# Antibody replacements against an excisionase family DNA binding protein

The target is an excisionase family DNA binding protein from Eubacteriales.

Target sequence: MMEMYTVAEVSKKLRVRKSFVYELIYTRRLKALKLSERRIRIPSTALDEFIEKFSEEDEEEKGNYKAAGK

Starting heavy (HC) and light (LC) chains, each numbered sequentially: VH: QVQLKESGPDLVQPSQTLSLTCTVSGFPVTRYRMHWVRQPPGKGLEWVGTLYDNGVTLYNSALKSRLSISRDTSKNQVFLKLSSLETEDTAMYYCTRDSSSYTVDKYIAYWGQGTSVTVSS VL: DIQMTQTTSSLSASLGDRVTFSCRASQDIDDDLNWYQQKPDGTVKLLIFYADQLYSGVPSRFSGSGSGTDYSLTIANLEQEDFATYFCQQGFKGPPTFGSGTKLEIK

In silico complex, binder last:
């Protein structure tokens, strides 16, 4: 069953700032439904695809991503 | 050394198209968030648009219908084109470099000197 | 879009004074707030990022604070070079949007 996540939920699942999730969406690296400026929904399938692609990149490419933790 | 320099015409007429070039050195434009920011005389800073590392653009909604931002990665240049110019487009235009697109911290540490553009009959 | 409000357009102060600049966001921006200095010649420099992080090379008399929607920049012990205009900017989502700026003038 496909779930629809909020930015906050994806932020928690990936353990990154919400601003990073927004940037993934704006740069078209994470697919999302923009119902309004403040209503963004991320299908669980889109998140799975993002995680799969990120896991398959080589170490040099992965080493360029940095997650902010607080 | 990181350097950014804006170039283009200083005087243009209404209805014409503004074309600005930002020539950068010391870093590849494909690694950083690049912004165009403008400042009308006596007013504050206004974001014009962003070019991300992967070539995606985001535009100020008020300008979007007239705005195009692009790059030439081989020449390390970023371009701004603004069509159907109005006198309200008179401003100082800055080319800027944000932090690396691969970091979550976002801050605009490098600013060009700016180029003044006057839109007048 | 997230709007950034700096309600004070100018402040007057003397050398050696302590001044505080205020900035308000139209929504919670998760501390993604930066401060910039613009000199009269148009030169812009980053001072503070992520609300309270001092950028490399910026004097320690500059400090940032705040959270949620309300943020402040403080300059202690004002020096001649500090008389400039100060802008806040959010980096939380979408376009980087700026406040209207507060000009610091010598008394």
């Amino acid at each position: 069953m496909m779930e629809m996540y909020t930015v906050a939920e994806v932020s928690k699942k990936l353990r990154v700032r919400k601003s990073f999730v927004y940037e993934l969406i704006y740069t078209r690296r994470l697919k999302a439904l923009k119902l309004s400026e403040r209503r963004i929904r991320i299908p669980s399938t889109a998140l799975d695809e993002f995680i799969e692609k990120f896991s398959e990149e080589d170490e040099e490419e992965k080493g360029n991503y940095k997650a902010a933790g607080k | 050394q990181v350097q950014l320099k804006e170039s283009g015409p200083d005087l243009v007429q209404p209805s014409q198209t503004l074309s600005l070039t930002c020539t950068v050195s010391g870093f590849p434009v494909t690694r950083y968030r690049m912004h165009w920011v403008r400042q009308p005389p006596g007013k504050g800073l206004e974001w014009v648009g962003t070019l991300y590392d992967n070539g995606v653009t985001l535009y100020n909604s008020a300008l979007k219908s007239r705005l195009s931002i692009s790059r030439d990665t081989s020449k390390n240049q970023v371009f701004l084109k603004l069509s159907s110019l109005e006198t309200e487009d008179t401003a100082m235009y800055y080319c800027t470099r944000d932090s690396s697109s691969y970091t979550v911290d976002k801050y605009i540490a490098y600013w060009g000197q700016g180029t003044s553009v006057t839109v007048s009959s | 879009d997230i709007q950034m409000t700096q309600t004070t357009s100018s402040l007057s102060a003397s050398l050696g004074d302590r001044v505080t600049f205020s900035c308000r966001a139209s929504q919670d921006i998760d501390d993604d707030l930066n401060w910039y200095q613009q000199k009269p010649d148009g030169t812009v420099k980053l001072l503070i990022f992520y609300a309270d992080q001092l950028y490399s090379g910026v004097p320690s008399r500059f400090s940032g604070s705040g959270s949620g929607t309300d943020y402040s920049l403080t300059i202690a012990n004002l020096e001649q070079e500090d008389f400039a205009t100060y802008f806040c900017q959010q980096g939380f989502k979408g376009p980087p949007t700026f406040g209207s700026g507060t000009k610091l003038e010598i008394k």

All structures and effects on binding here are computed predictions, not measurements.

## Design 1: HC T103->S, V104->D

Q: Does this variant gain or lose predicted affinity for the target?

A: It gains affinity and becomes the parent sequence. In CDR-H3, HC V104 lies against target F20 and A68, whereas D104 meets target V16 and R17 and hydrogen-bonds to the R17 backbone. That bond plausibly helps, although HC S103 arrives with it, grazing target F20.

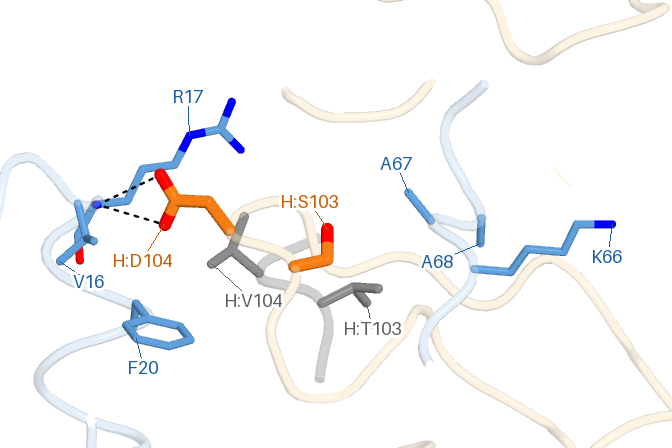
HC V104->D and T103->S near target V16, R17 and F20, with old side chains gray, new ones orange and target residues blue. Dashes in these pictures mark polar contacts in a single prediction; the text counts only contacts that most of the models share.

## Design 2: HC Y52->I; LC D32->W

Q: Is this pair a predicted upgrade?

A: No, a large downgrade, with no reliable binding arrangement. In the parent sequence, HC Y52 rests on target E23 and T27, and LC D32 hydrogen-bonds to target S19. Losing the flat ring or crowding a small polar site could be responsible.

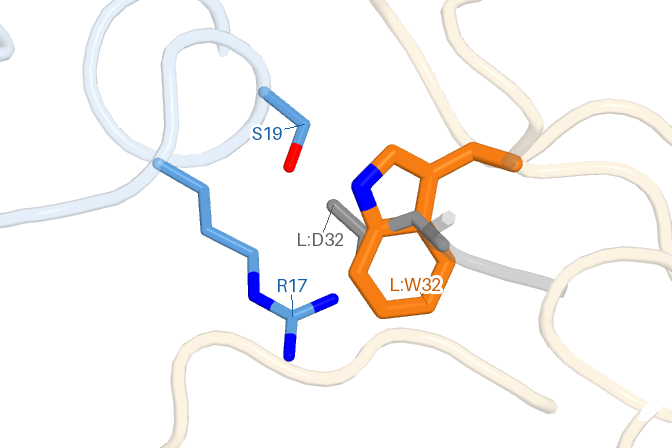
LC D32->W with target R17 and S19.

## Design 3: HC L58->K, Y102->F; LC K93->R

Q: Is predicted binding preserved in this variant?

A: Preserved and improved, so all three replacements carry forward. Unlike leucine, HC K58 reaches target Y26 and bonds to its backbone, despite the nearby positive target R28. LC R93 keeps target Y22 and trades Y26 for a hydrogen bond to the E37 backbone. These bonds may outweigh HC F102 giving up the tyrosine's contacts with target F54, E61 and Y65.

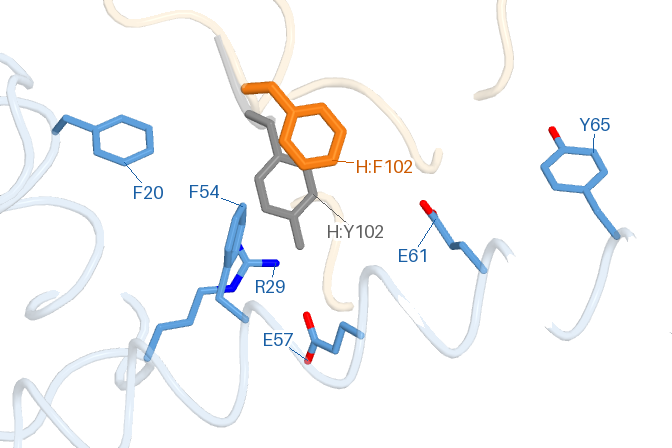
HC Y102->F with target F54, E61 and Y65.

## Design 4: HC D104->S, K106->D

Q: Does this pair improve modelled complementarity with the target?

A: No, predicted binding worsens sharply, and the model cannot place the antibody confidently. HC K106 normally forms a salt bridge with target E23, so aspartate probably turns attraction into repulsion. The HC D104 carboxylate that bonds to target R17 disappears too.

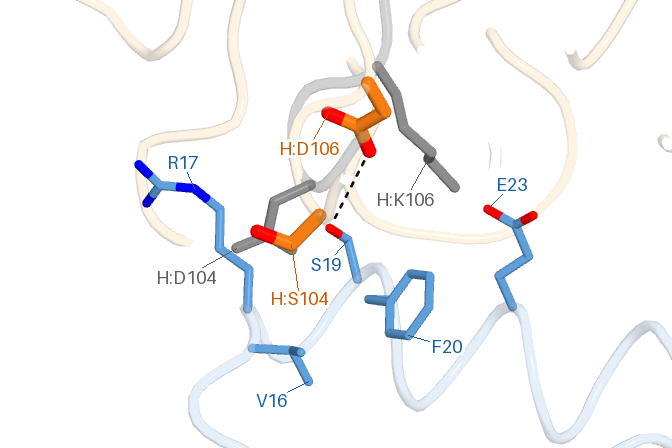
HC D104->S and K106->D with target R17 and E23.

## Design 5: HC V56->P, S103->N, D104->E; LC R93->G

Q: Do these replacements hurt predicted binding?

A: Yes, badly. LC G93 has no side chain to hold target Y22 and E37, and HC K58 loses its bond to target Y26. HC P56 still touches target T27, HC N103 only brushes target G69, and HC E104 keeps the bond to target R17. The lost arginine is a plausible but unisolated cause.

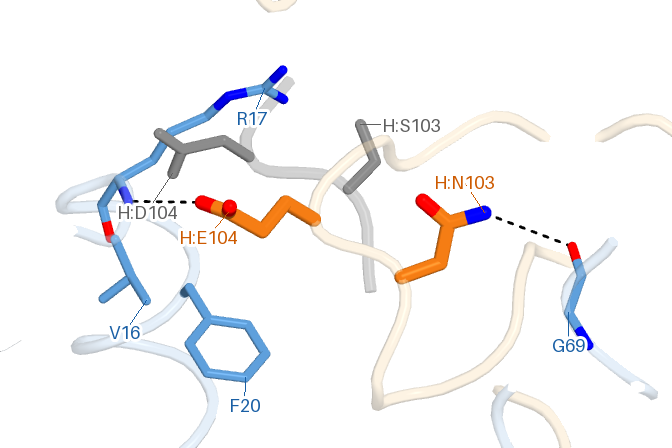
HC D104->E and S103->N with target V16, R17, F20 and G69.

## Design 6: HC Y52->W, D53->L; LC F92->W, R93->L

Q: Does this variant gain or lose predicted affinity?

A: It loses a great deal, and no dependable complex emerges. Leucines cannot reproduce the salt bridge from HC D53 to target R29 or the bond from LC R93 to target E37. The tryptophans may also crowd the target helix carrying Y22 and E23.

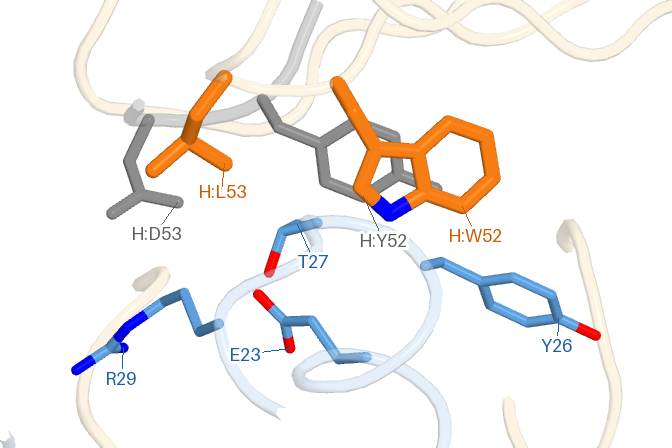
HC Y52->W and D53->L with target E23, Y26, T27 and R29.

## Design 7: HC R31->K, S99->P, D105->E; LC P95->G

Q: Is this set a predicted upgrade?

A: Yes, an upgrade, and the new parent sequence. In CDR-H1, HC K31 forms a salt bridge with target E61 that arginine does not. HC V56 and T57 engage target Y26, and HC F102 meets target F20. Together these may offset the lost salt bridge from HC 105 to target R17 and the lost bond from HC K58 to target Y26. HC P99 and LC G95 make no lasting contact.

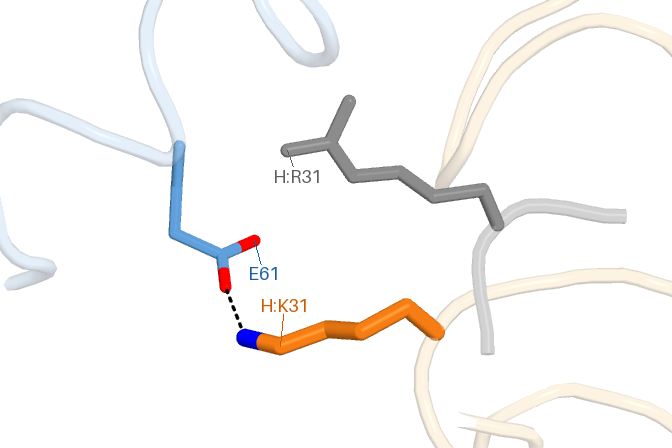
HC R31->K with target E61.

## Design 8: LC Y50->P, R93->E

Q: Is predicted binding preserved with this pair?

A: No, it is reduced. In CDR-L2, LC P50 only skims target R17, against which the tyrosine ring packs. In CDR-L3, LC E93 leaves target Y22, perhaps because its negative charge is unwelcome near target E37.

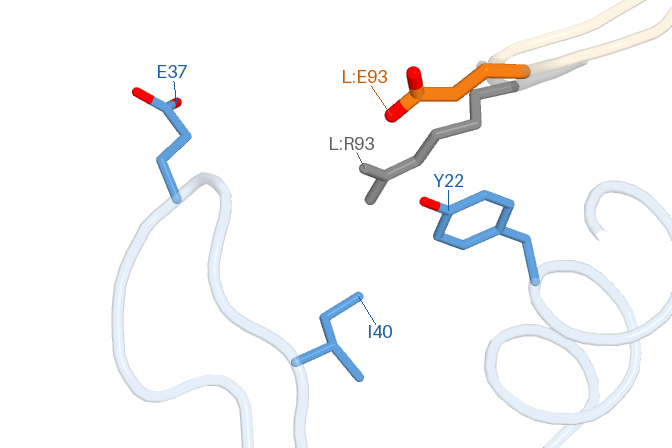
LC R93->E with target Y22, E37 and I40.

## Design 9: HC D104->V; LC R93->I

Q: Does this pair improve modelled complementarity?

A: No, predicted binding is much worse, and the antibody shifts. HC V104 touches target V16 and F20 but cannot hydrogen-bond through its side chain, and it loses target R17. LC I93 still meets target Y22. Nonpolar contact alone appears insufficient at one or both positions.

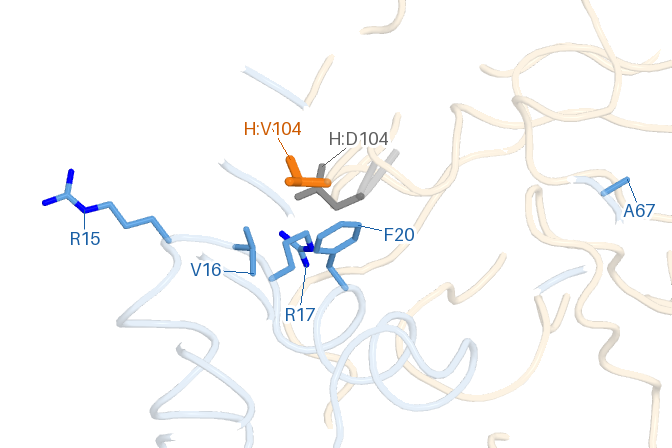
HC D104->V with target V16, R17 and F20.

## Design 10: HC N54->H, T57->V, F102->Y, S103->L

Q: Do these replacements hurt predicted binding?

A: Yes, severely, and the antibody repositions. HC Y102 leaves target F20, L24 and R29 for G63 and N64, while HC L103 moves onto target F20 and R29. HC D104 loses its bond to target R17, and HC V57 lacks threonine's backbone bond to target Y26. These disruptions apparently outweigh a new hydrogen bond from HC H54 to target R29.

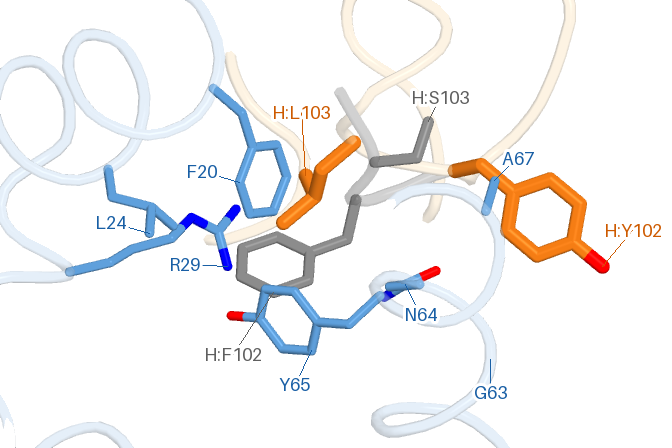
HC F102->Y and S103->L with target F20, L24, R29, G63 and N64.

## Design 11: HC N54->L; LC D30->Y, D31->E, G91->E

Q: Does this variant gain or lose predicted affinity?

A: It loses heavily. In CDR-H2, HC L54 stays against target R29 but lacks the amide that bonds to the target T27 backbone. HC F102 also lets go of target F20 and L24. The three LC positions keep their contacts, so their share of the loss is unclear.

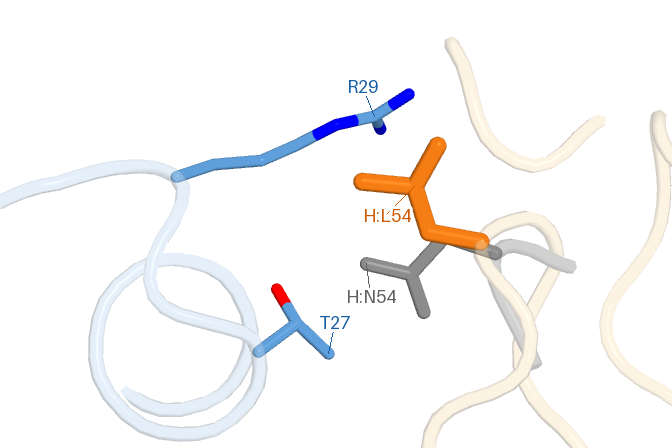
HC N54->L with target T27 and R29.

## Design 12: HC S100->Y, D104->W

Q: Is this pair a predicted upgrade?

A: No, a steep downgrade, leaving the antibody's placement uncertain. Tryptophan probably fits poorly where HC D104 sits among target V16, R17 and F20. HC Y100 adds further bulk to CDR-H3, where serine has no regular target contact.

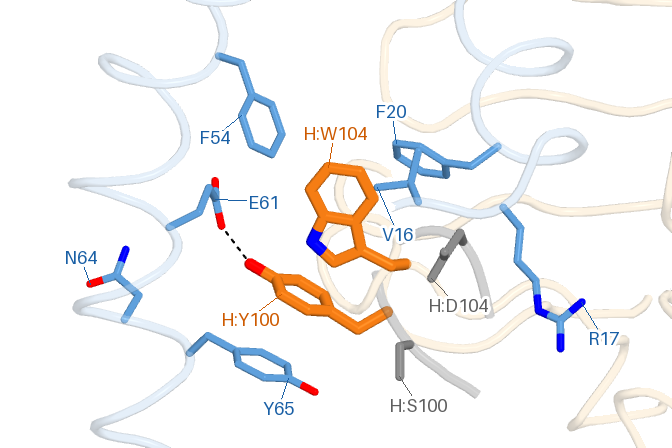
HC D104->W and S100->Y with target V16, R17, F20 and F54.

## Design 13: HC Y52->F, S100->A; LC Y50->W, D52->S

Q: Is predicted binding preserved in this variant?

A: Preserved and improved, making this the parent sequence. HC F52 covers target E23, Y26 and T27 as tyrosine does, so the hydroxyl seems dispensable. LC W50 stays on target R17, where a broader ring may suit the flat, charged group. HC A100 and LC S52 make no steady contact, and the unchanged partners leave the gain unexplained.

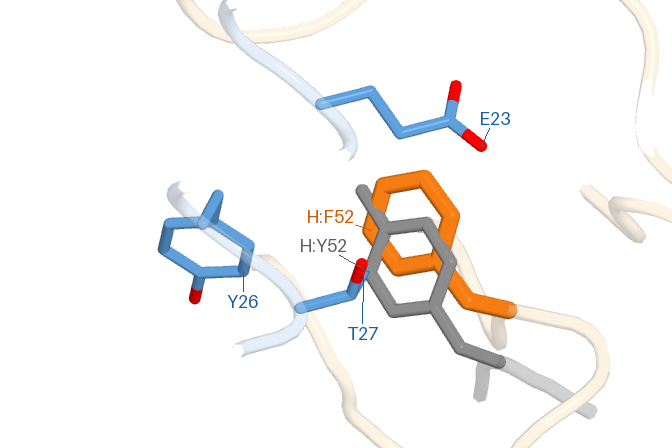
HC Y52->F with target E23, Y26 and T27.

## Design 14: HC D104->T; LC W50->Y, R93->I

Q: Do these replacements improve modelled complementarity?

A: No, predicted binding worsens greatly. HC T104 keeps target V16 and F20 but loses R17. LC I93 keeps target Y22 but forfeits arginine's salt bridge and hydrogen bond with E37. LC Y50 still packs on target R17, so the missing polar contacts are the likelier cause.

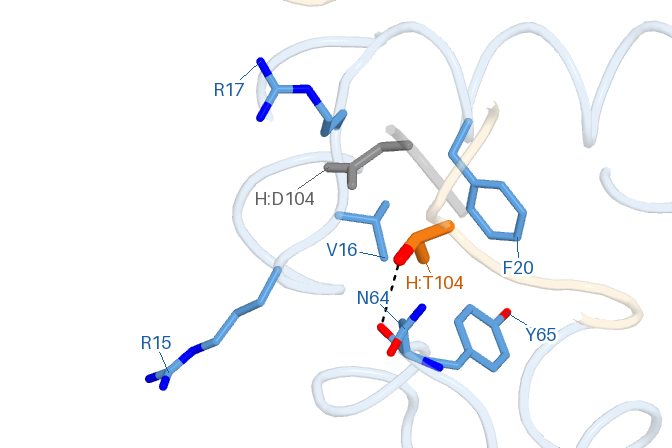
HC D104->T with target V16, R17 and F20.

## Design 15: HC P28->K, K58->V; LC D30->E

Q: Do these replacements hurt predicted binding?

A: Yes, they hurt it. The shorter HC V58 no longer reaches target Y26, and HC V56 and T57 lose that residue too. LC E30 adds a salt bridge with target K18, apparently too little to compensate. HC 28 stays out of contact.

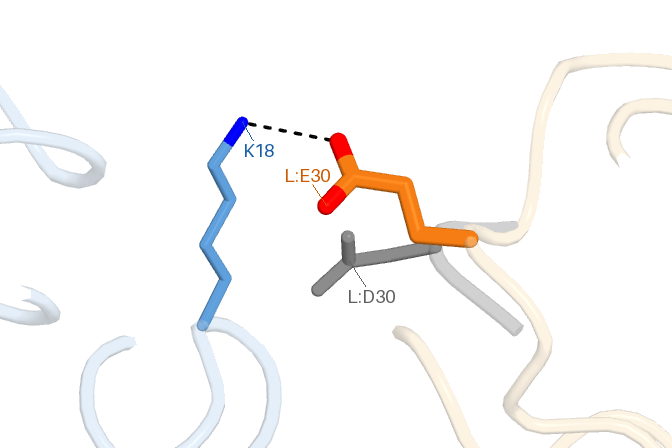
LC D30->E with target K18.

## Design 16: HC D104->T; LC R93->I

Q: Does this variant gain or lose predicted affinity?

A: It loses substantially, and the antibody shifts. As in design 14, the bonds to target R17 and E37 vanish. Keeping LC W50 does not rescue the pair, though which replacement costs more remains unresolved.

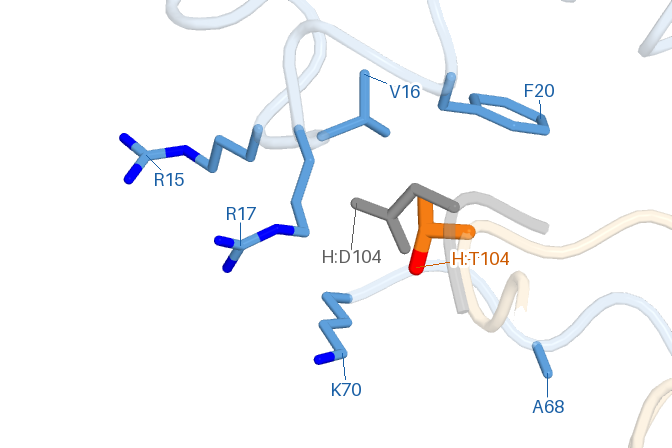
HC D104->T with target R15, V16, R17 and F20.

## The final sequence

Design 13 is the best overall, with a confidently modelled interface and far better predicted binding than the start. It combines the replacements from designs 1, 3, 7 and 13.

Final sequence: VH: QVQLKESGPDLVQPSQTLSLTCTVSGFPVTKYRMHWVRQPPGKGLEWVGTLFDNGVTKYNSALKSRLSISRDTSKNQVFLKLSSLETEDTAMYYCTRDPASFSDEKYIAYWGQGTSVTVSS VL: DIQMTQTTSSLSASLGDRVTFSCRASQDIDDDLNWYQQKPDGTVKLLIFWASQLYSGVPSRFSGSGSGTDYSLTIANLEQEDFATYFCQQGFRGGPTFGSGTKLEIK

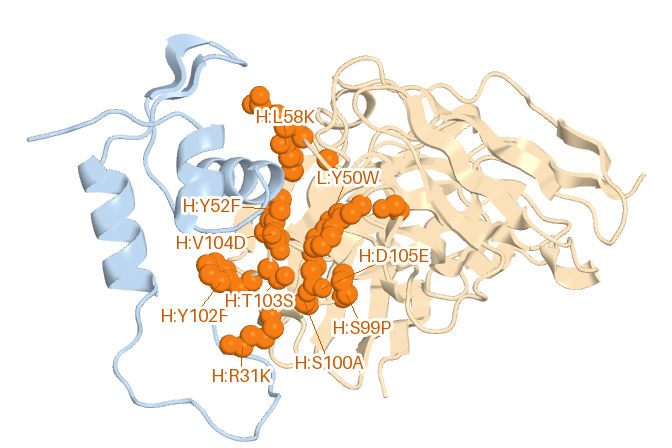
The final complex, with the target pale blue, the binder pale orange and side chains that differ from the start as orange spheres.

## What the target wants

Because replacements come in groups, single-position preferences are inferences. Around target R17, the predictions favor aspartates at HC 104 and LC 32 and an aromatic ring at LC 50. Target E23 pairs with positive HC R33 and K106, while target R29 pairs with negative HC D53.

Along the target helix from Y22 to T27, the predictions favor rings at HC 52 and LC 92, a hydrogen-bonding asparagine at HC 54, and a long lysine at HC 58. Arginine at LC 93 spans target Y22 and E37. HC F102 supplies a nonpolar ring for target F20, L24, F50 and F54.

The predictions argue against reversing the charge at HC 106 or LC 93, exchanging the polar anchors for nonpolar side chains, and adding bulk at HC 104 or LC 32.